# Side-chain swaps in a nanobody designed against the GlcT PRD domain

A phenylalanine in a loop of the PRD domain of *Staphylococcus epidermidis* GlcT marks the site addressed by this nanobody. All structures and outcomes here are computed rather than measured, and each change in binding reflects how favorably a variant's predicted interface is rated.

Target sequence: LGEDHVVQAVIESVNIINESGLITDDKNLVVALTDHIIYAYKRLKQHQMITNPFVIETKHLYSNAYNVARKVIDKLNKTLDVHFPEDEIGFIALHIASNSEKLSIH

Starting nanobody: EVQLLESGGGEVQPGGSLRLSCAASGFTLSGSFMSWYRQAPGKQREWVSTINLLGLTKYAESVKGRFTISRDNAKNTLYLQMSSLRAEDTAVYYCAKSKGGGVTIGDIDDLYWGQGTLVTVKP

In silico complex, binder last:
Amino acid sequence: LGEDHVVQAVIESVNIINESGLITDDKNLVVALTDHIIYAYKRLKQHQMITNPFVIETKHLYSNAYNVARKVIDKLNKTLDVHFPEDEIGFIALHIASNSEKLSIH
Amino acid sequence: EVQLLESGGGEVQPGGSLRLSCAASGFTLSGSFMSWYRQAPGKQREWVSTINLLGLTKYAESVKGRFTISRDNAKNTLYLQMSSLRAEDTAVYYCAKSKGGGVTIGDIDDLYWGQGTLVTVKP
């Protein structure tokens, strides 16, 4: 990647997620977050409206991943000097949950 | 090299059923947000259904209860089971993969597309 801010944002996000203990192998997570952050930043700069159709289910079924995702979004906002909408928390939470074999419901 | 190849379209009577397939290559289907869209003649492409990385699904109100999105991860293939078909379901159906780590319903600019498969519901 040619953008130092994106690399920093990915590193910081992975560190937050690893500190949570939810992920045992972050290789796939690094790839998914890199893609996500690039497109999420593009959406903000283009003033695109965003709707996450899975926010309600994700928040209820994967609340621990959702809470970690909130911390990630708070950090991304500072690192990238932006204000991501709450719908982005749900997308980050899905990436956390899908990369955690231990984070199945129940 | 993302590639999506739809199949299974055809002509069907009202009330009939069809199963569409989308063979994916160049990526692991289960790691992506996958969608079906459709485009009727003279209309804009419209969202039909989405399945996420965890297998959670959403449907357009017009197809809810009649269409089922699913996938077979071993075959890297996405499906759309259509039942109780109506004349207004006539369209070219497209398989789509999100480019990023999320999905916005109706945002056609950030998707990889297949070539489409035609479904015709006869009068």

Numbering is sequential along each chain, not by an antibody scheme. Initially, target F54 is surrounded by binder F33 in CDR1 and T50, N52, L56 and K58 in CDR2, while CDR3 reaches target H36, Y39, I50, P53, F91 and H95. Each trial modifies the template, the best design so far, and is compared with it.

## Trial 1: L53Q/G102A/D110G

L53Q/G102A/D110G is predicted to be harmless but no improvement, so the template stays. In CDR2, Q53 trades target S98 for L94. In CDR3, A102 rests against target F91, and G110 gives up a marginal contact with target Q48. Binder T104 gains a hydrogen bond to the target T51 backbone, perhaps offsetting those lost between binder G101 and target H36 and H95.

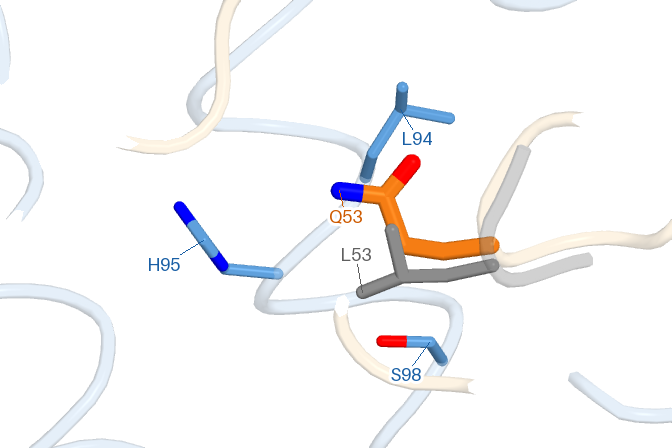
L53Q with target L94, H95 and S98, showing the old side chain in gray, the new one in orange and target residues in blue. Throughout, dashed lines are the polar contacts of just the one model drawn; the discussion ignores those that don't recur across predictions.

## Trial 2: L53I/L54W

The CDR2 pair L53I/L54W underperforms severely in silico and is dropped. In the template, L53 meets target S98, and L54 nestles among target Y62, L94, A97 and S98. Tryptophan may be too large for that space, but the variant cannot be placed reliably, and neither swap is tested alone.

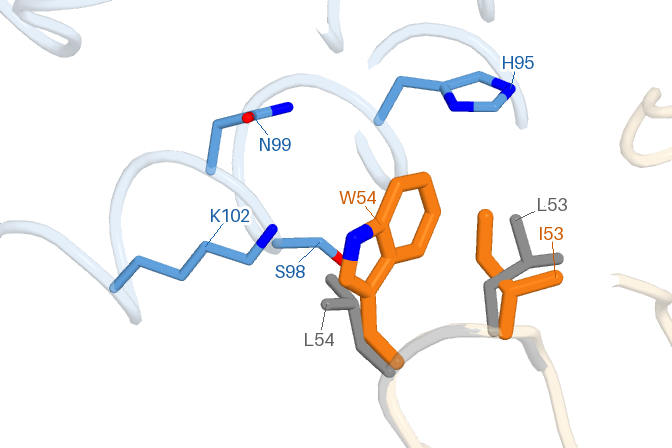
L53I/L54W near target H95, S98, N99 and K102, with the old binder laid onto the new pose.

## Trial 3: G101S/G102S/T104D

G101S/G102S/T104D leaves predicted binding about level and is not kept. S101 uses its hydroxyl to bond with target H36 and H95, which glycine reaches through its backbone. S102 only grazes target R43, and position 104 exchanges packing against target I50 for a faint touch on M49. Binder V103 and I105 also release target P53, without evident net cost.

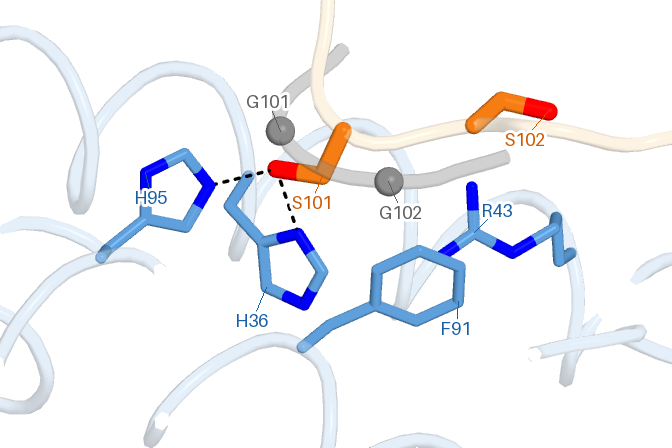
G101S and G102S with target H36, R43, F91 and H95.

## Trial 4: G102K

G102K is neutral in silico, and the template stands. Glycine here skims target H36 and F91, and the much longer lysine likewise only brushes R43, Q48 and F91. A new backbone hydrogen bond from binder G100 to target R43 may compensate for G101 losing its bonds to the target histidines.

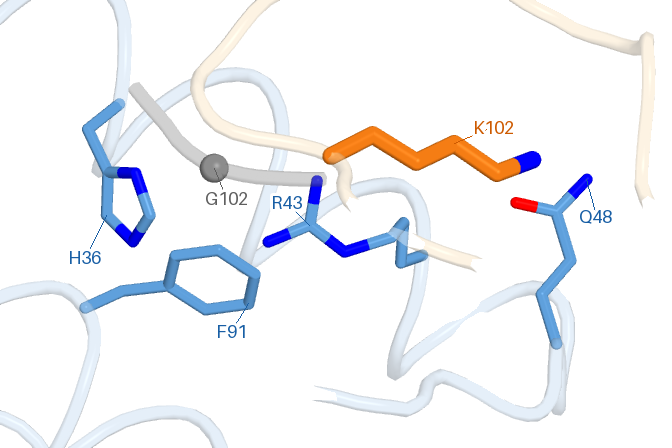
G102K with target H36, R43, Q48 and F91.

## Trial 5: K99I

With K99I, the nanobody is neither a better nor a poorer predicted binder, and lysine stays. Either CDR3 side chain lies against target Y39, suggesting that this contact needs a hydrocarbon surface more than a charge. Binder G101 again loses its histidine bonds, while T104 gains a bond to the target T51 backbone.

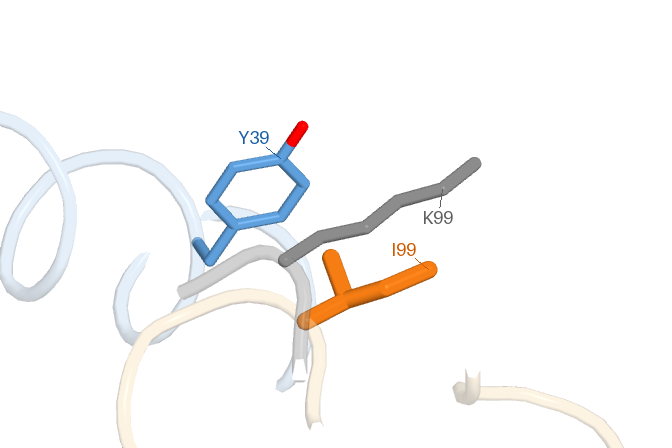
K99I with target Y39.

## Trial 6: G100Q

G100Q is predicted to be harmless, with no gain to carry forward. Glycine scarcely reaches target D35 and Y39, whereas glutamine leans on Y39 and hydrogen-bonds to R43. These additions may merely balance the losses, as binder K99 leaves target Y39 and G101 parts from the target histidines.

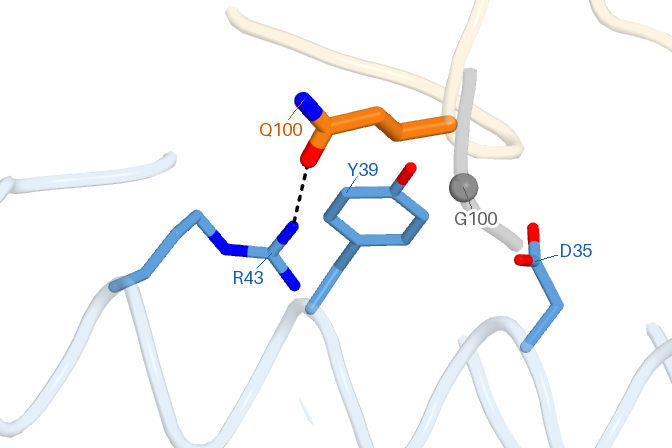
G100Q with target D35, Y39 and R43.

## Trial 7: S98A/G101S/V103L

S98A/G101S/V103L roughly matches the template in silico and is set aside. Binder position 98 has no consistent target contact with either residue. S101 bonds to target D35 and H36 through its hydroxyl and to H95 through its backbone. L103, however, sits loosely where valine packs against target P53 and F91, so polar gains and packing losses may cancel.

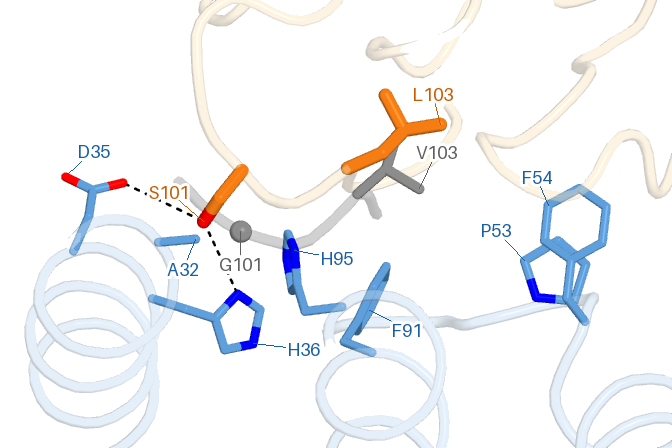
G101S and V103L with target D35, H36, P53, F54, F91 and H95.

## Trial 8: T57F/G100W/I105F

T57F/G100W/I105F gives a poorer predicted binder and is discarded. In the template, T57 of CDR2 grazes target F54, G100 lies near target D35 and Y39, and I105 rests on target P53. The added aromatic bulk could crowd the interface, but the modelled pose is too uncertain to single out a cause.

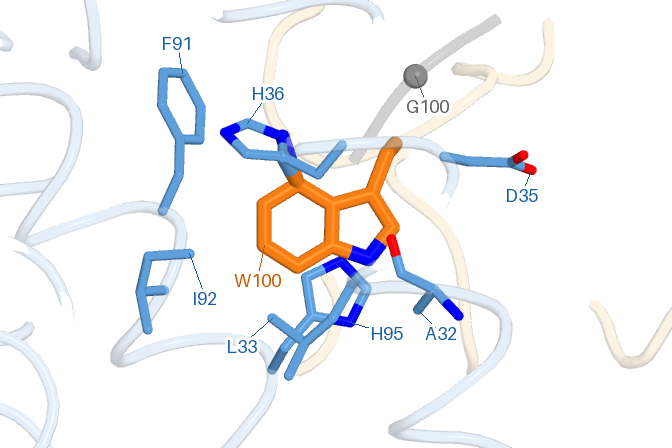
G100W with nearby target residues, including D35, H36, F91 and H95.

## Trial 9: L56I/G102Y/T104M

L56I/G102Y/T104M outperforms the template in silico and replaces it. I56 keeps target F54 and adds E57, while M104 extends from target I50 to M49. Where glycine makes little contact, Y102 lies against target Y39, R43 and F91 and hydrogen-bonds to R43. A ring bearing a hydroxyl suits such aromatic and charged neighbors, although the gain belongs to the swaps jointly. Binder K58 loses target P53, and binder V103 loses target F91.

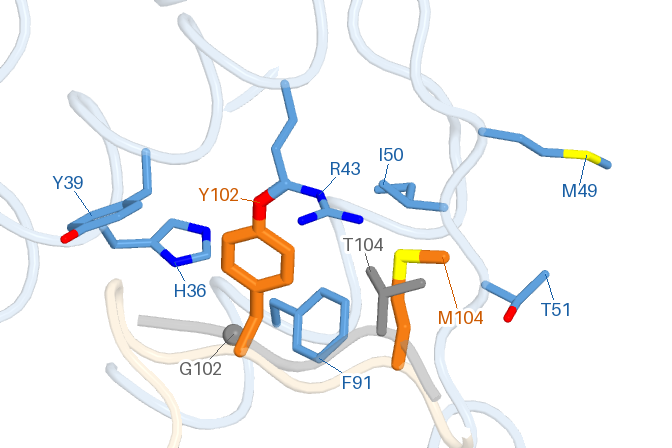
G102Y and T104M with target Y39, R43, M49, I50 and F91.

## Trial 10: Y102N

Y102N is predicted to be very harmful, so tyrosine remains. No dependable pose emerges to show what replaces its contacts with target Y39, R43 and F91. Asparagine can hydrogen-bond but lacks a broad ring, which suggests that polarity alone cannot stand in for tyrosine.

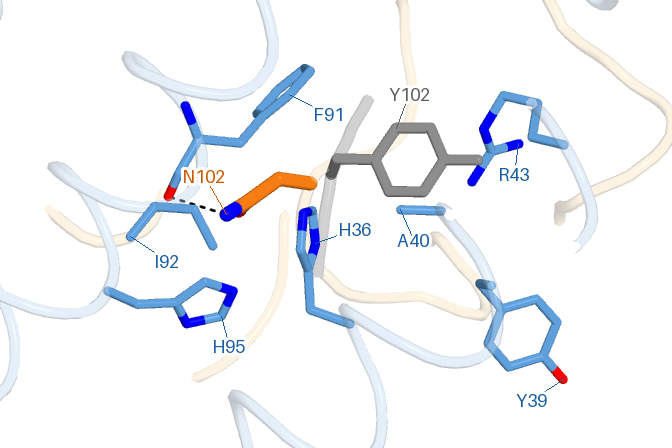
Y102N with target H36, Y39, R43, F91 and H95.

## Trial 11: I56L/Y102A

I56L/Y102A underperforms in silico and is not adopted. The restored L56 holds target F54 but loses E57, and A102 keeps target F91 but loses Y39 and R43. Binder K58 and V103 recover their earlier packing, apparently without making up the difference. The result fits a role for the tyrosine ring, though position 56 may contribute.

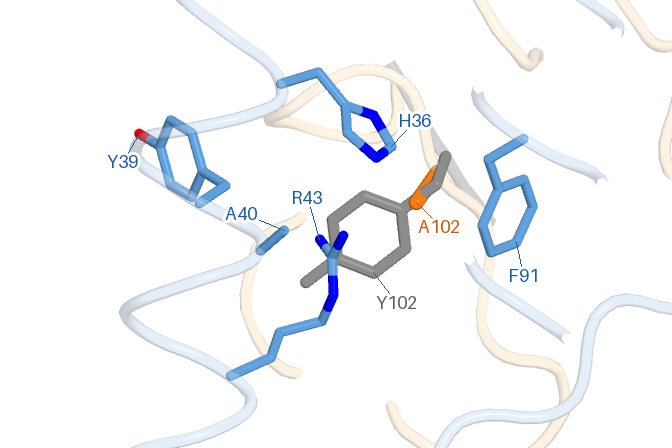
Y102A with target H36, Y39, A40, R43 and F91.

## Trial 12: M104D

M104D is predicted to be slightly helpful and joins the template. Aspartate keeps target I50 and gives up M49, while binder Y102 gains target I50 and binder L53 gains target H95. A negative charge may suit the vicinity of target R43, but no salt bridge is modelled, and the small benefit could instead come from the adjusted packing.

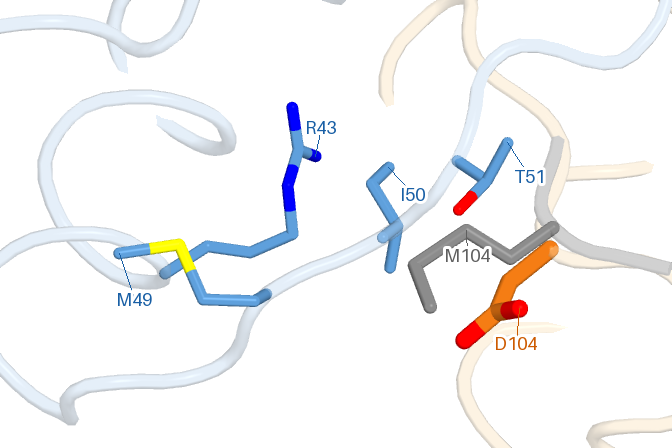
M104D with target R43, M49, I50 and T51.

## Trial 13: G100L

G100L makes a much poorer predicted binder and is rejected. In the current template, the G100 backbone hydrogen-bonds to target D35 and H36. Leucine loses both bonds and settles against target Y39, which binder Y102 no longer contacts. A plausible cost is the loss of polar anchoring that a hydrocarbon side chain cannot replace.

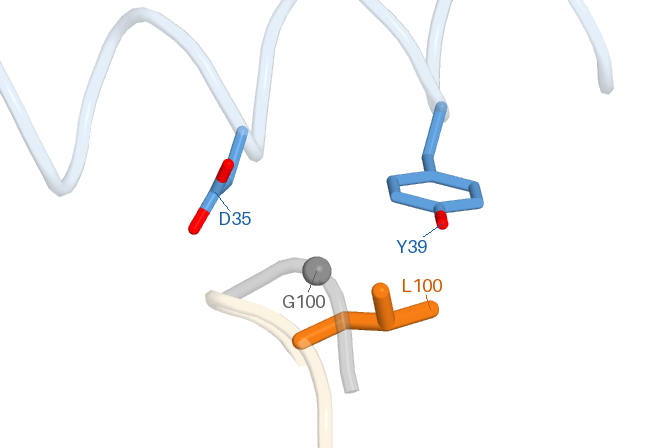
G100L with target D35 and Y39.

## Trial 14: Y102L

Y102L underperforms by a wide margin in silico, leaving the template unchanged. Tyrosine now spans target Y39, R43, I50 and F91, whereas the leucine variant has no trustworthy placement. Hydrophobicity alone therefore seems insufficient, and the flat ring, possibly with its hydroxyl, is likely what fits here.

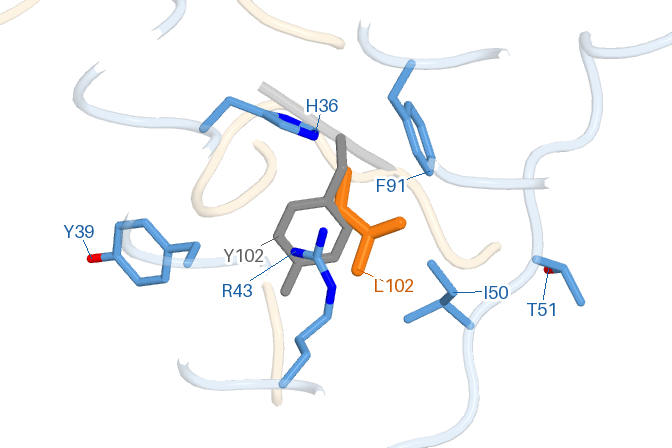
Y102L with target Y39, R43, I50 and F91.

## Trial 15: G100H/V103I

G100H/V103I yields a better predicted binder and becomes the template. H100 retains the backbone bond to target H36, bonds to D35 through its side chain and lies against Y39. I103 stays on target P53 but loses valine's contact with F54. Histidine may succeed by adding packing while preserving the polar links that leucine loses, although its effect is not separated from that of V103I.

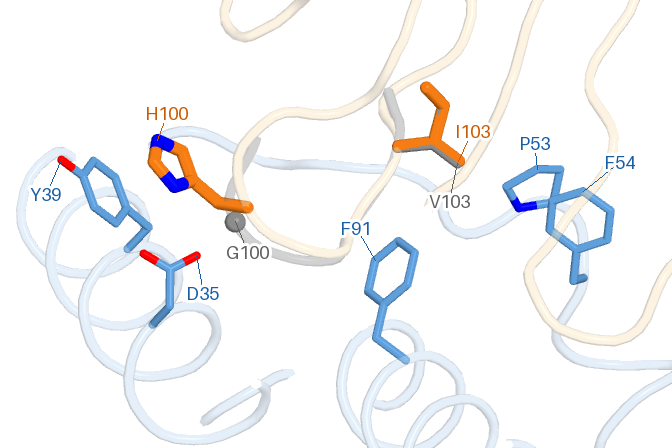
G100H and V103I with target D35, Y39, P53, F54 and F91.

## The resulting design: L56I/G100H/G102Y/V103I/T104D

The design from trial 15 is the best overall. It is a far better predicted binder than the starting nanobody, and its interface is modelled with moderate confidence.

Final nanobody: EVQLLESGGGEVQPGGSLRLSCAASGFTLSGSFMSWYRQAPGKQREWVSTINLLGITKYAESVKGRFTISRDNAKNTLYLQMSSLRAEDTAVYYCAKSKHGYIDIGDIDDLYWGQGTLVTVKP

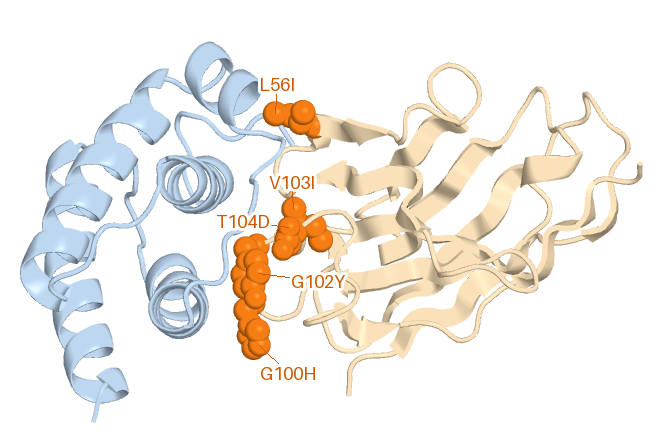
The whole final complex, with the target in pale blue, the binder in pale orange and side chains that differ from the start as orange spheres.

## What this target wants from a binder

The predictions favor a largely hydrophobic grip from CDR1 and CDR2. Binder F33, T50, N52, I56 and K58 enclose target F54, with K58 also forming a salt bridge to target E57. Binder L53 and L54 supply aliphatic side chains to the patch of target Y62, L94, H95, A97 and S98. Support here comes mostly from modelled contacts, since none of these positions is varied alone.

In CDR3, the clearest preference is for tyrosine at 102, against target R43, I50 and F91. The favored loop also hydrogen-bonds to target D35, H36 and H95 through histidine at 100 and glycine at 101, and covers target P53 with isoleucines at 103 and 105. At 104, beside target I50, aspartate has a slight edge over methionine.

The predictions argue against replacing binder Y102 with asparagine or leucine, and against leucine at 100. They also disfavor the bulky combinations L53I/L54W and T57F/G100W/I105F, while swaps that gain one hydrogen bond at the expense of other contacts tend to bring no predicted benefit.